Editing a minibinder against a CheX-like protein

The target is a chemotaxis phosphatase CheX-like domain-containing protein from an unclassified Treponema.

Target sequence: METYVRSTFISAAKLVLDEIGFRGLSVDEIPAADASIEIVAAVGIVGDLKGHFVMIFGKGVPERFVDALSIHLGMDGDDGDAIRYRKAAIGEIANQISGRAAALLGERKTDCMITPPTVIAGTGVETSLPESDDRNAFSVHGDFGELGCIIALKSAKTA

Starting binder sequence: MIYQRYRFDAGTDEAAARELLEDARRFIAALGYPPEAYTLRLRRNPDGGFTVLIEIDDEIAAR

Here is the predicted structure of the unmutated complex.
Amino acid sequence: METYVRSTFISAAKLVLDEIGFRGLSVDEIPAADASIEIVAAVGIVGDLKGHFVMIFGKGVPERFVDALSIHLGMDGDDGDAIRYRKAAIGEIANQISGRAAALLGERKTDCMITPPTVIAGTGVETSLPESDDRNAFSVHGDFGELGCIIALKSAKTA
Amino acid sequence: MIYQRYRFDAGTDEAAARELLEDARRFIAALGYPPEAYTLRLRRNPDGGFTVLIEIDDEIAAR
């Protein structure tokens, strides 16, 4: 895996969240701490790279993240089905980050397309997220707490 | 690649736990892994709750 891929996804995440209105974001180039998972969003990547970009929201983080998102966008927020609303919002953010990353990768001659996001939510308990390489993960910290990102990609450029 | 493991607390309602299992199946199907590369289980815990487990072996997926 080219080392610039993680830095590209980090840049994409920061750019998208900054454009929305999140402030004071910081990124650690290490995986998020083990915590109960509440929502996982994944976006498929195809082309010169193949695999997935995965966002992992621990317990309590989806509510704080989506509440902040709604405030930044000037929305009234959800009413009624909070879980469905949070899944949709998080899926859209994963889609925007992945799309931005694909565009940035294209500037470096790495041509990729993304798939629609897939989101799963549960009641959340401690989870073990597999990590074979610290350079395939990063965490984003903000007013919502911490969210984890995993870049589960490998090169397909021999095609 | 990455060996991936997800564990979700599915509560104590078996019907709701089976719905979460179907959500997990759709999640895995959307990722495009071949069947031999993952396991998907619904487990009844000793305390009466349910757990949905997803394990993906990227070594097998890479064949």

All structures and binding effects described here come from computation, not from measurement.

(1) Problem: What does F27→I, a smaller, branched side chain in the binder's first helix, do to the starting design? Solution: The edit is computed to be unfavorable. Neither design has a reliable placement on the target, so contacts cannot explain the difference. The starting design remains the running best.

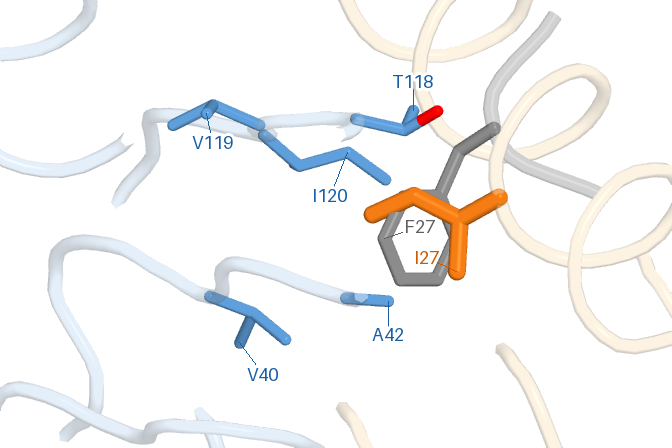
F27→I is shown near target V40, A42, T118 and I120, with the old side chain gray, the new one orange and target residues blue. Throughout, dashed lines are the polar contacts of just the one model drawn; some don't hold up in repeat predictions, and the text doesn't count them.

(2) Problem: How does Y6→T, which trades an aromatic ring for a small polar group in the binder's first strand, fare? Solution: It is predicted to be harmful and is dropped. The binding position is uncertain both before and after, leaving the cause open.

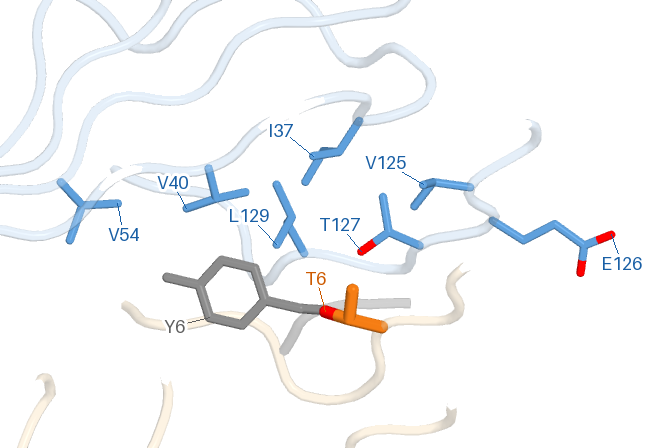
Y6→T appears with target I37, V40, E126 and T127.

(3) Problem: What follows from pairing I2→L, near the binder's N-terminus, with R26→A in its first helix? Solution: The pair is predicted to make little difference. One edit reshapes a hydrophobic side chain and the other removes a positive charge, but the binder still has no dependable placement. Neither is kept.

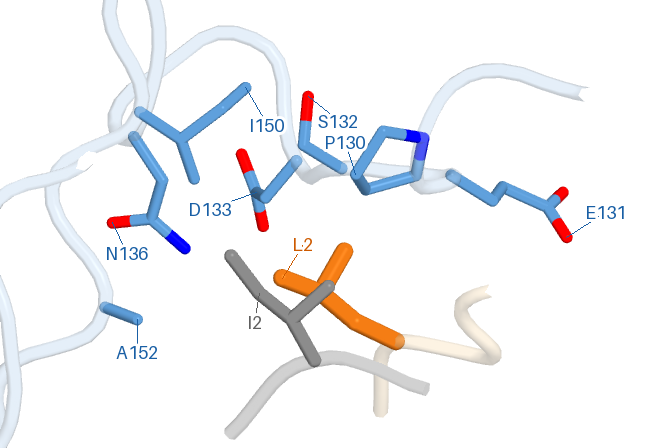
I2→L is drawn beside target P130, S132, N136 and I150.

(4) Problem: What happens when A62→L enlarges a side chain in the binder's second helix? Solution: This edit is computed to be favorable, and the mutant becomes the running best. The binder now takes a definite position, with its L62 resting against target L153 and K154. Leucine probably reaches nonpolar surface that alanine is too short to cover; even lysine offers such surface along its hydrocarbon stem.

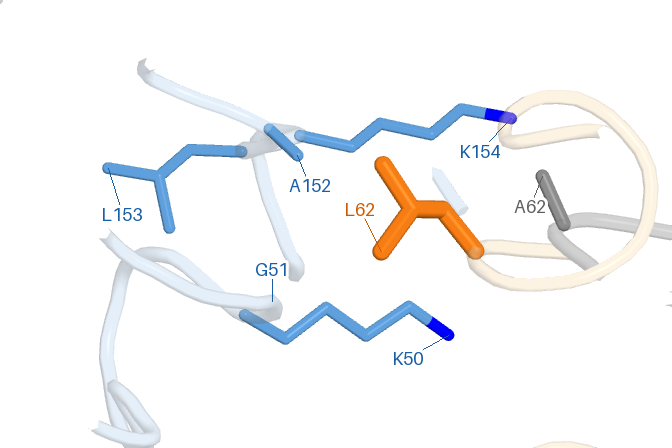
A62→L is shown near target A152, L153 and K154, with the old binder laid onto the new pose.

(5) Problem: What is the effect of T12→A in a binder loop together with L40→I in the second strand? Solution: The combination is computed to be about neutral. Neither position keeps a consistent contact with the target, before or after. Elsewhere, binder R7 gains a backbone hydrogen bond to target V125 while binder Y3 loses one to target E131, and such exchanges may cancel out. The running best is unchanged.

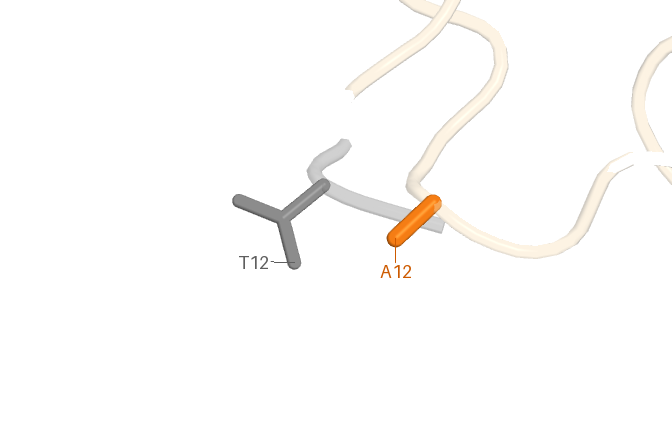
T12→A is shown with no target residue near enough to draw.

(6) Problem: Binder Y33, in a loop, lies against target H52 and hydrogen bonds to it, so what does Y33→I do? Solution: The edit is predicted to be very helpful and joins L62 in the running best. Isoleucine loses the hydrogen bond and only grazes H52, but the binder shifts. Its R5 and R7 gain backbone hydrogen bonds to target T127 and V125, while its Y3 gives up one to target E131. The bulky tyrosine may have held the binder away from a better strand pairing.

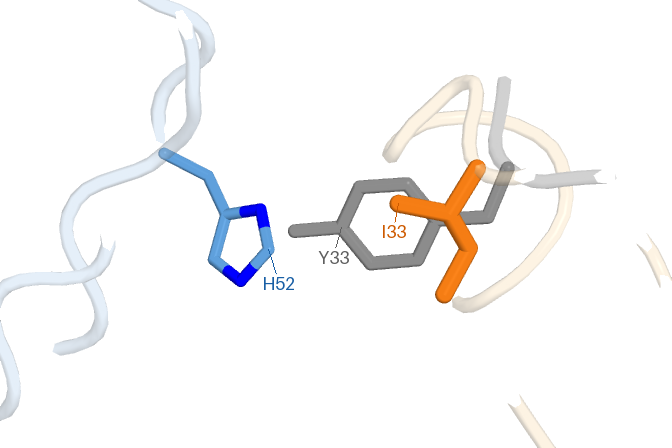
Y33→I is drawn next to target H52.

(7) Problem: What comes of shortening two binder side chains, with R7→S in the first strand and I33→V in the loop? Solution: These edits are predicted to be harmless but no improvement, and they are not carried forward. Serine keeps the hydrogen bond to target V125, as is plausible for a bond between backbones. Valine, like isoleucine, just brushes target H52.

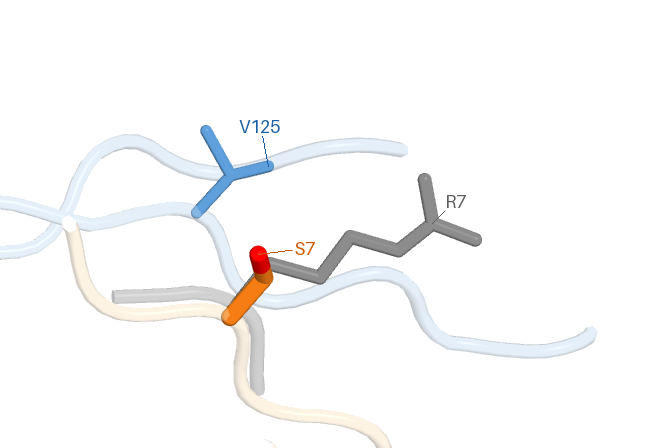
R7→S appears alongside target V125.

(8) Problem: How does the design respond to L62→E, which places a negative charge in the second helix? Solution: The edit is computed to be strongly unfavorable and is discarded. Leucine lies against target A152, L153 and K154, with a backbone hydrogen bond to K154, whereas glutamate makes only glancing contact with K154. Binder R5 also loses its bond to target T127. An opposite charge near the lysine apparently cannot replace the nonpolar contact.

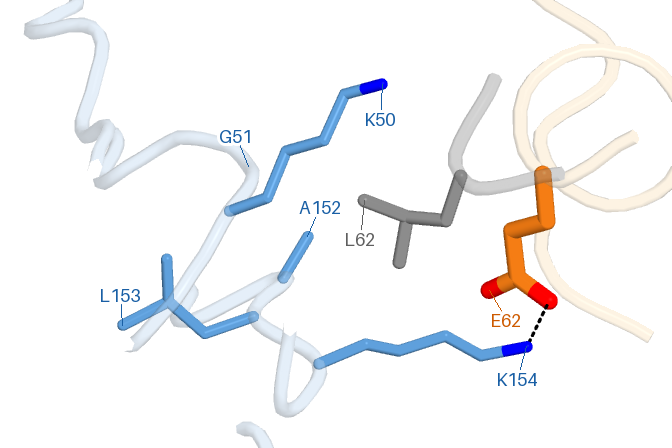
L62→E is shown among target K50, G51, A152, L153 and K154.

(9) Problem: What do two methionines, I2→M near the N-terminus and F27→M in the first helix, do together? Solution: They are predicted to be helpful, and both enter the running best. Binder position 2 goes from skimming target D134 to resting on target N136. Binder M27 keeps the ring's contacts with target A42, T118 and I120 but loses V40, A41 and V119. Meanwhile binder L31 settles against target A42 and V43, and binder I33 against target H52. A flexible side chain may let the helix seat differently, though neither edit can be credited alone.

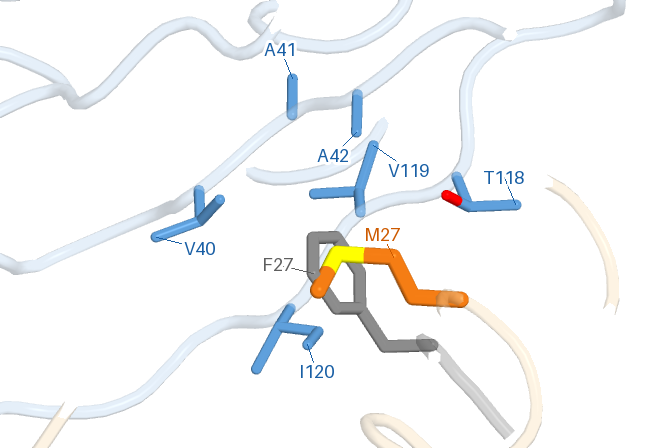
F27→M is drawn with target V40, A41, A42, T118, V119 and I120.

(10) Problem: What if M27→L in the first helix is combined with I33→N in the following loop? Solution: The prediction is that this is very harmful, so the running best stands. Leucine touches the same target residues as methionine. Asparagine, however, leaves target H52 and scarcely reaches target K50, and binder D58 loses its hold on target H52 and A152. This casts suspicion on the polar loop edit, but the mutant does not separate the two.

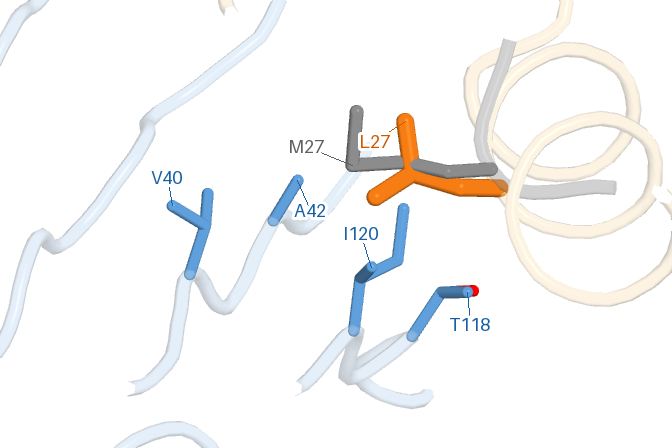
M27→L appears near target V40, A42, T118 and I120.

(11) Problem: What does D23→L, exchanging an acid for a hydrophobic side chain in the first helix, bring about? Solution: It is computed to be highly unfavorable and is not kept. Binder D23 forms a salt bridge with target K87, which leucine cannot make, and the mutant can no longer be placed reliably. The charge pair likely helps to position the helix.

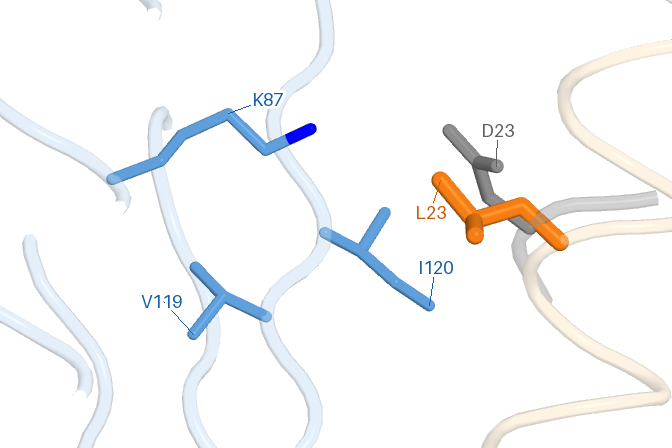
D23→L is shown with target K87, V119 and I120.

(12) Problem: How do R7→T in the first strand and L62→W in the second helix fare as a pair? Solution: Together they are predicted to be severely harmful, and both are dropped. The running best bonds to target V125 through R7 and covers target A152 to K154 with L62, while the mutant has no trustworthy pose. Tryptophan may be too bulky here, and the earlier tolerance of serine makes position 7 the less likely cause, but threonine is not cleared.

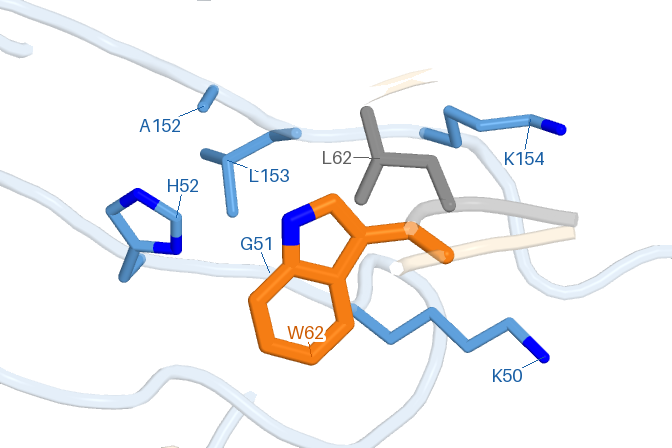
L62→W is drawn among target K50, H52, A152, L153 and K154.

(13) Problem: What is the result of L62→P at the same helical position? Solution: Proline is computed to be very unfavorable, so leucine stays. The residue now lies against target K50 and G51 instead of A152 to K154, and the backbone hydrogen bond to K154 is gone. Proline's ring restricts the backbone and removes its amide hydrogen, which may distort the end of the helix.

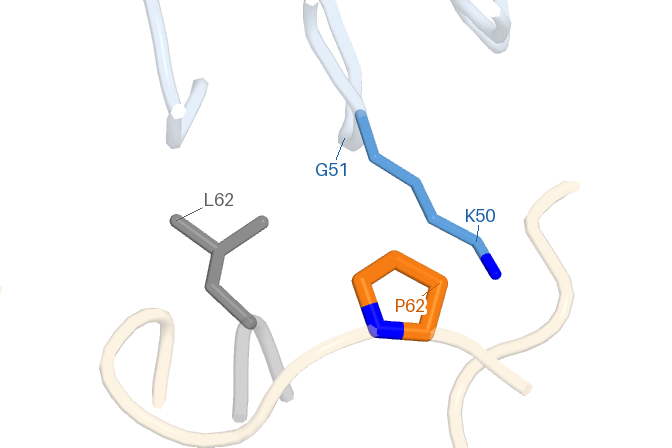
L62→P appears beside target K50 and G51, with the old binder laid onto the new pose.

(14) Problem: And what of L62→T, a small, branched side chain with a hydroxyl? Solution: This edit is predicted to be harmless, roughly matching the running best without replacing it. Threonine still rests on target A152 and K154, though it loses L153 and the hydrogen bond to K154. Its methyl group may preserve enough packing, and a new backbone hydrogen bond from binder R63 to target K50 may compensate for the rest.

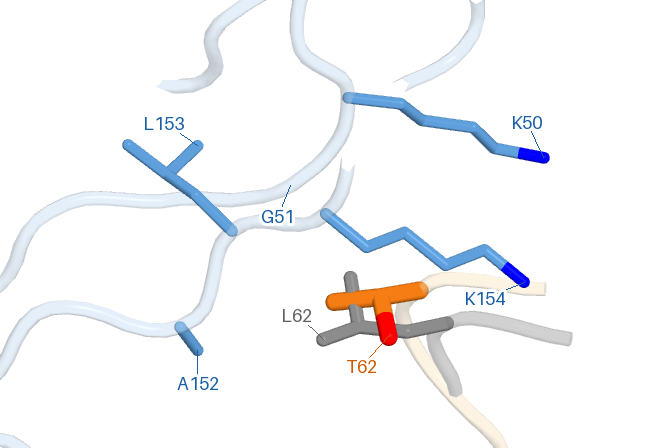
L62→T is shown near target K50, G51, A152, L153 and K154.

(15) Problem: What happens when Y6→L in the first strand accompanies L62→E? Solution: The pair is computed to be strongly unfavorable and is set aside. Before the edits, binder Y6 lies across target I37, V40 and E126, and binder L62 across target A152 to K154; afterward the binder's position is uncertain. Glutamate alone already carries a large predicted cost, so the share due to Y6→L is unknown.

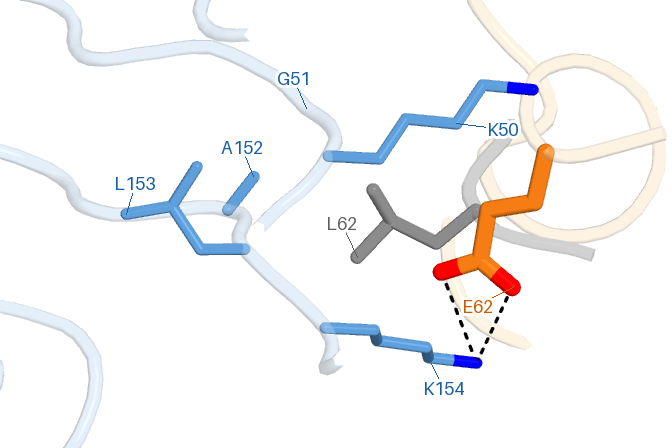
L62→E is drawn with target K50, A152, L153 and K154.

(16) Problem: What does removing a charge from the first strand with D9→A do? Solution: The edit is predicted to be very harmful, and aspartate is retained. Alanine keeps the backbone pairing with target T123 and even extends it to G124. Farther along, however, binder R5 and R7 lose their bonds to target T127 and V125, and binder Y6 leaves target E126. Drawing one end of the strand closer seems to peel away the rest.

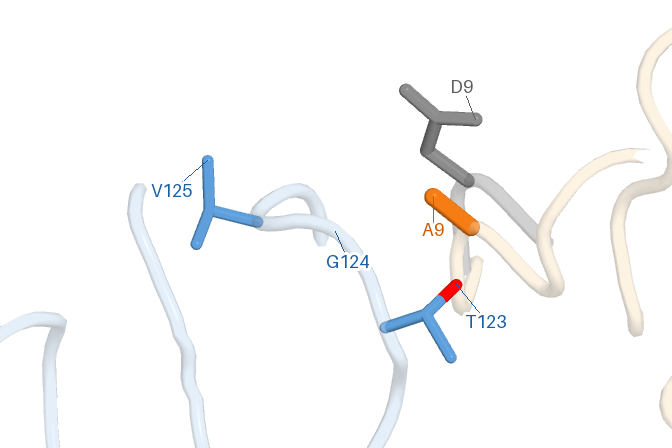
D9→A appears with target T123, G124 and V125.

(17) Problem: How does M27→I in the first helix compare with the running best? Solution: It is computed to be unfavorable and is not adopted. Isoleucine keeps target T118 and I120 but loses A42, while binder L20 gains contact with target I120. The shorter side chain, branched close to the backbone, probably suits this helical site less well, in keeping with the earlier result for F27→I.

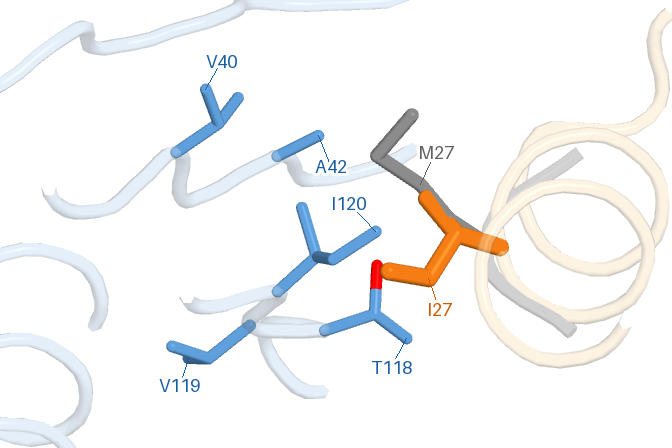
M27→I is shown beside target V40, A42, T118, V119 and I120.

The best design overall carries I2→M, F27→M, Y33→I and A62→L. It is predicted to be far better than the start, and its interface is modelled with confidence.

Final binder sequence: MMYQRYRFDAGTDEAAARELLEDARRMIAALGIPPEAYTLRLRRNPDGGFTVLIEIDDEIALR

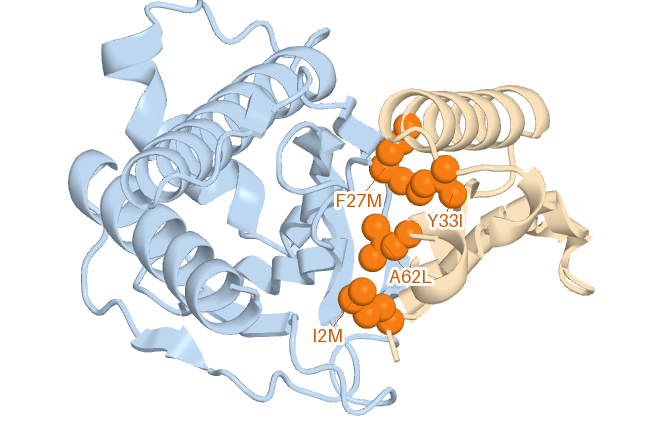
The whole final complex is shown with the target pale blue, the binder pale orange and the side chains that differ from the start as orange spheres.

Against this target, the predictions favor a binder strand whose positions 5, 7 and 9 pair backbone to backbone with target T127, V125 and T123. Between them, the aromatic binder residues Y6 and F8 cover a nonpolar patch that includes target I37, V40 and I120. Position 7 appears to accept serine, but position 9 fares much better as aspartate than as alanine. In the first helix, the predictions favor an acid at 23 facing target K87, and methionine at 27, introduced together with M2, over target A42, T118 and I120, with binder L31 packing alongside.

They also favor a modest aliphatic side chain at binder position 33 next to target H52, which hydrogen bonds with binder Q4 and D58, and leucine or threonine at 62 against target A152 and K154. The choices to avoid are leucine at 23, isoleucine at 27, tyrosine at 33, and alanine, glutamate or proline at 62. Asparagine at 33 and tryptophan at 62 are suspect too, although each appears only alongside another edit.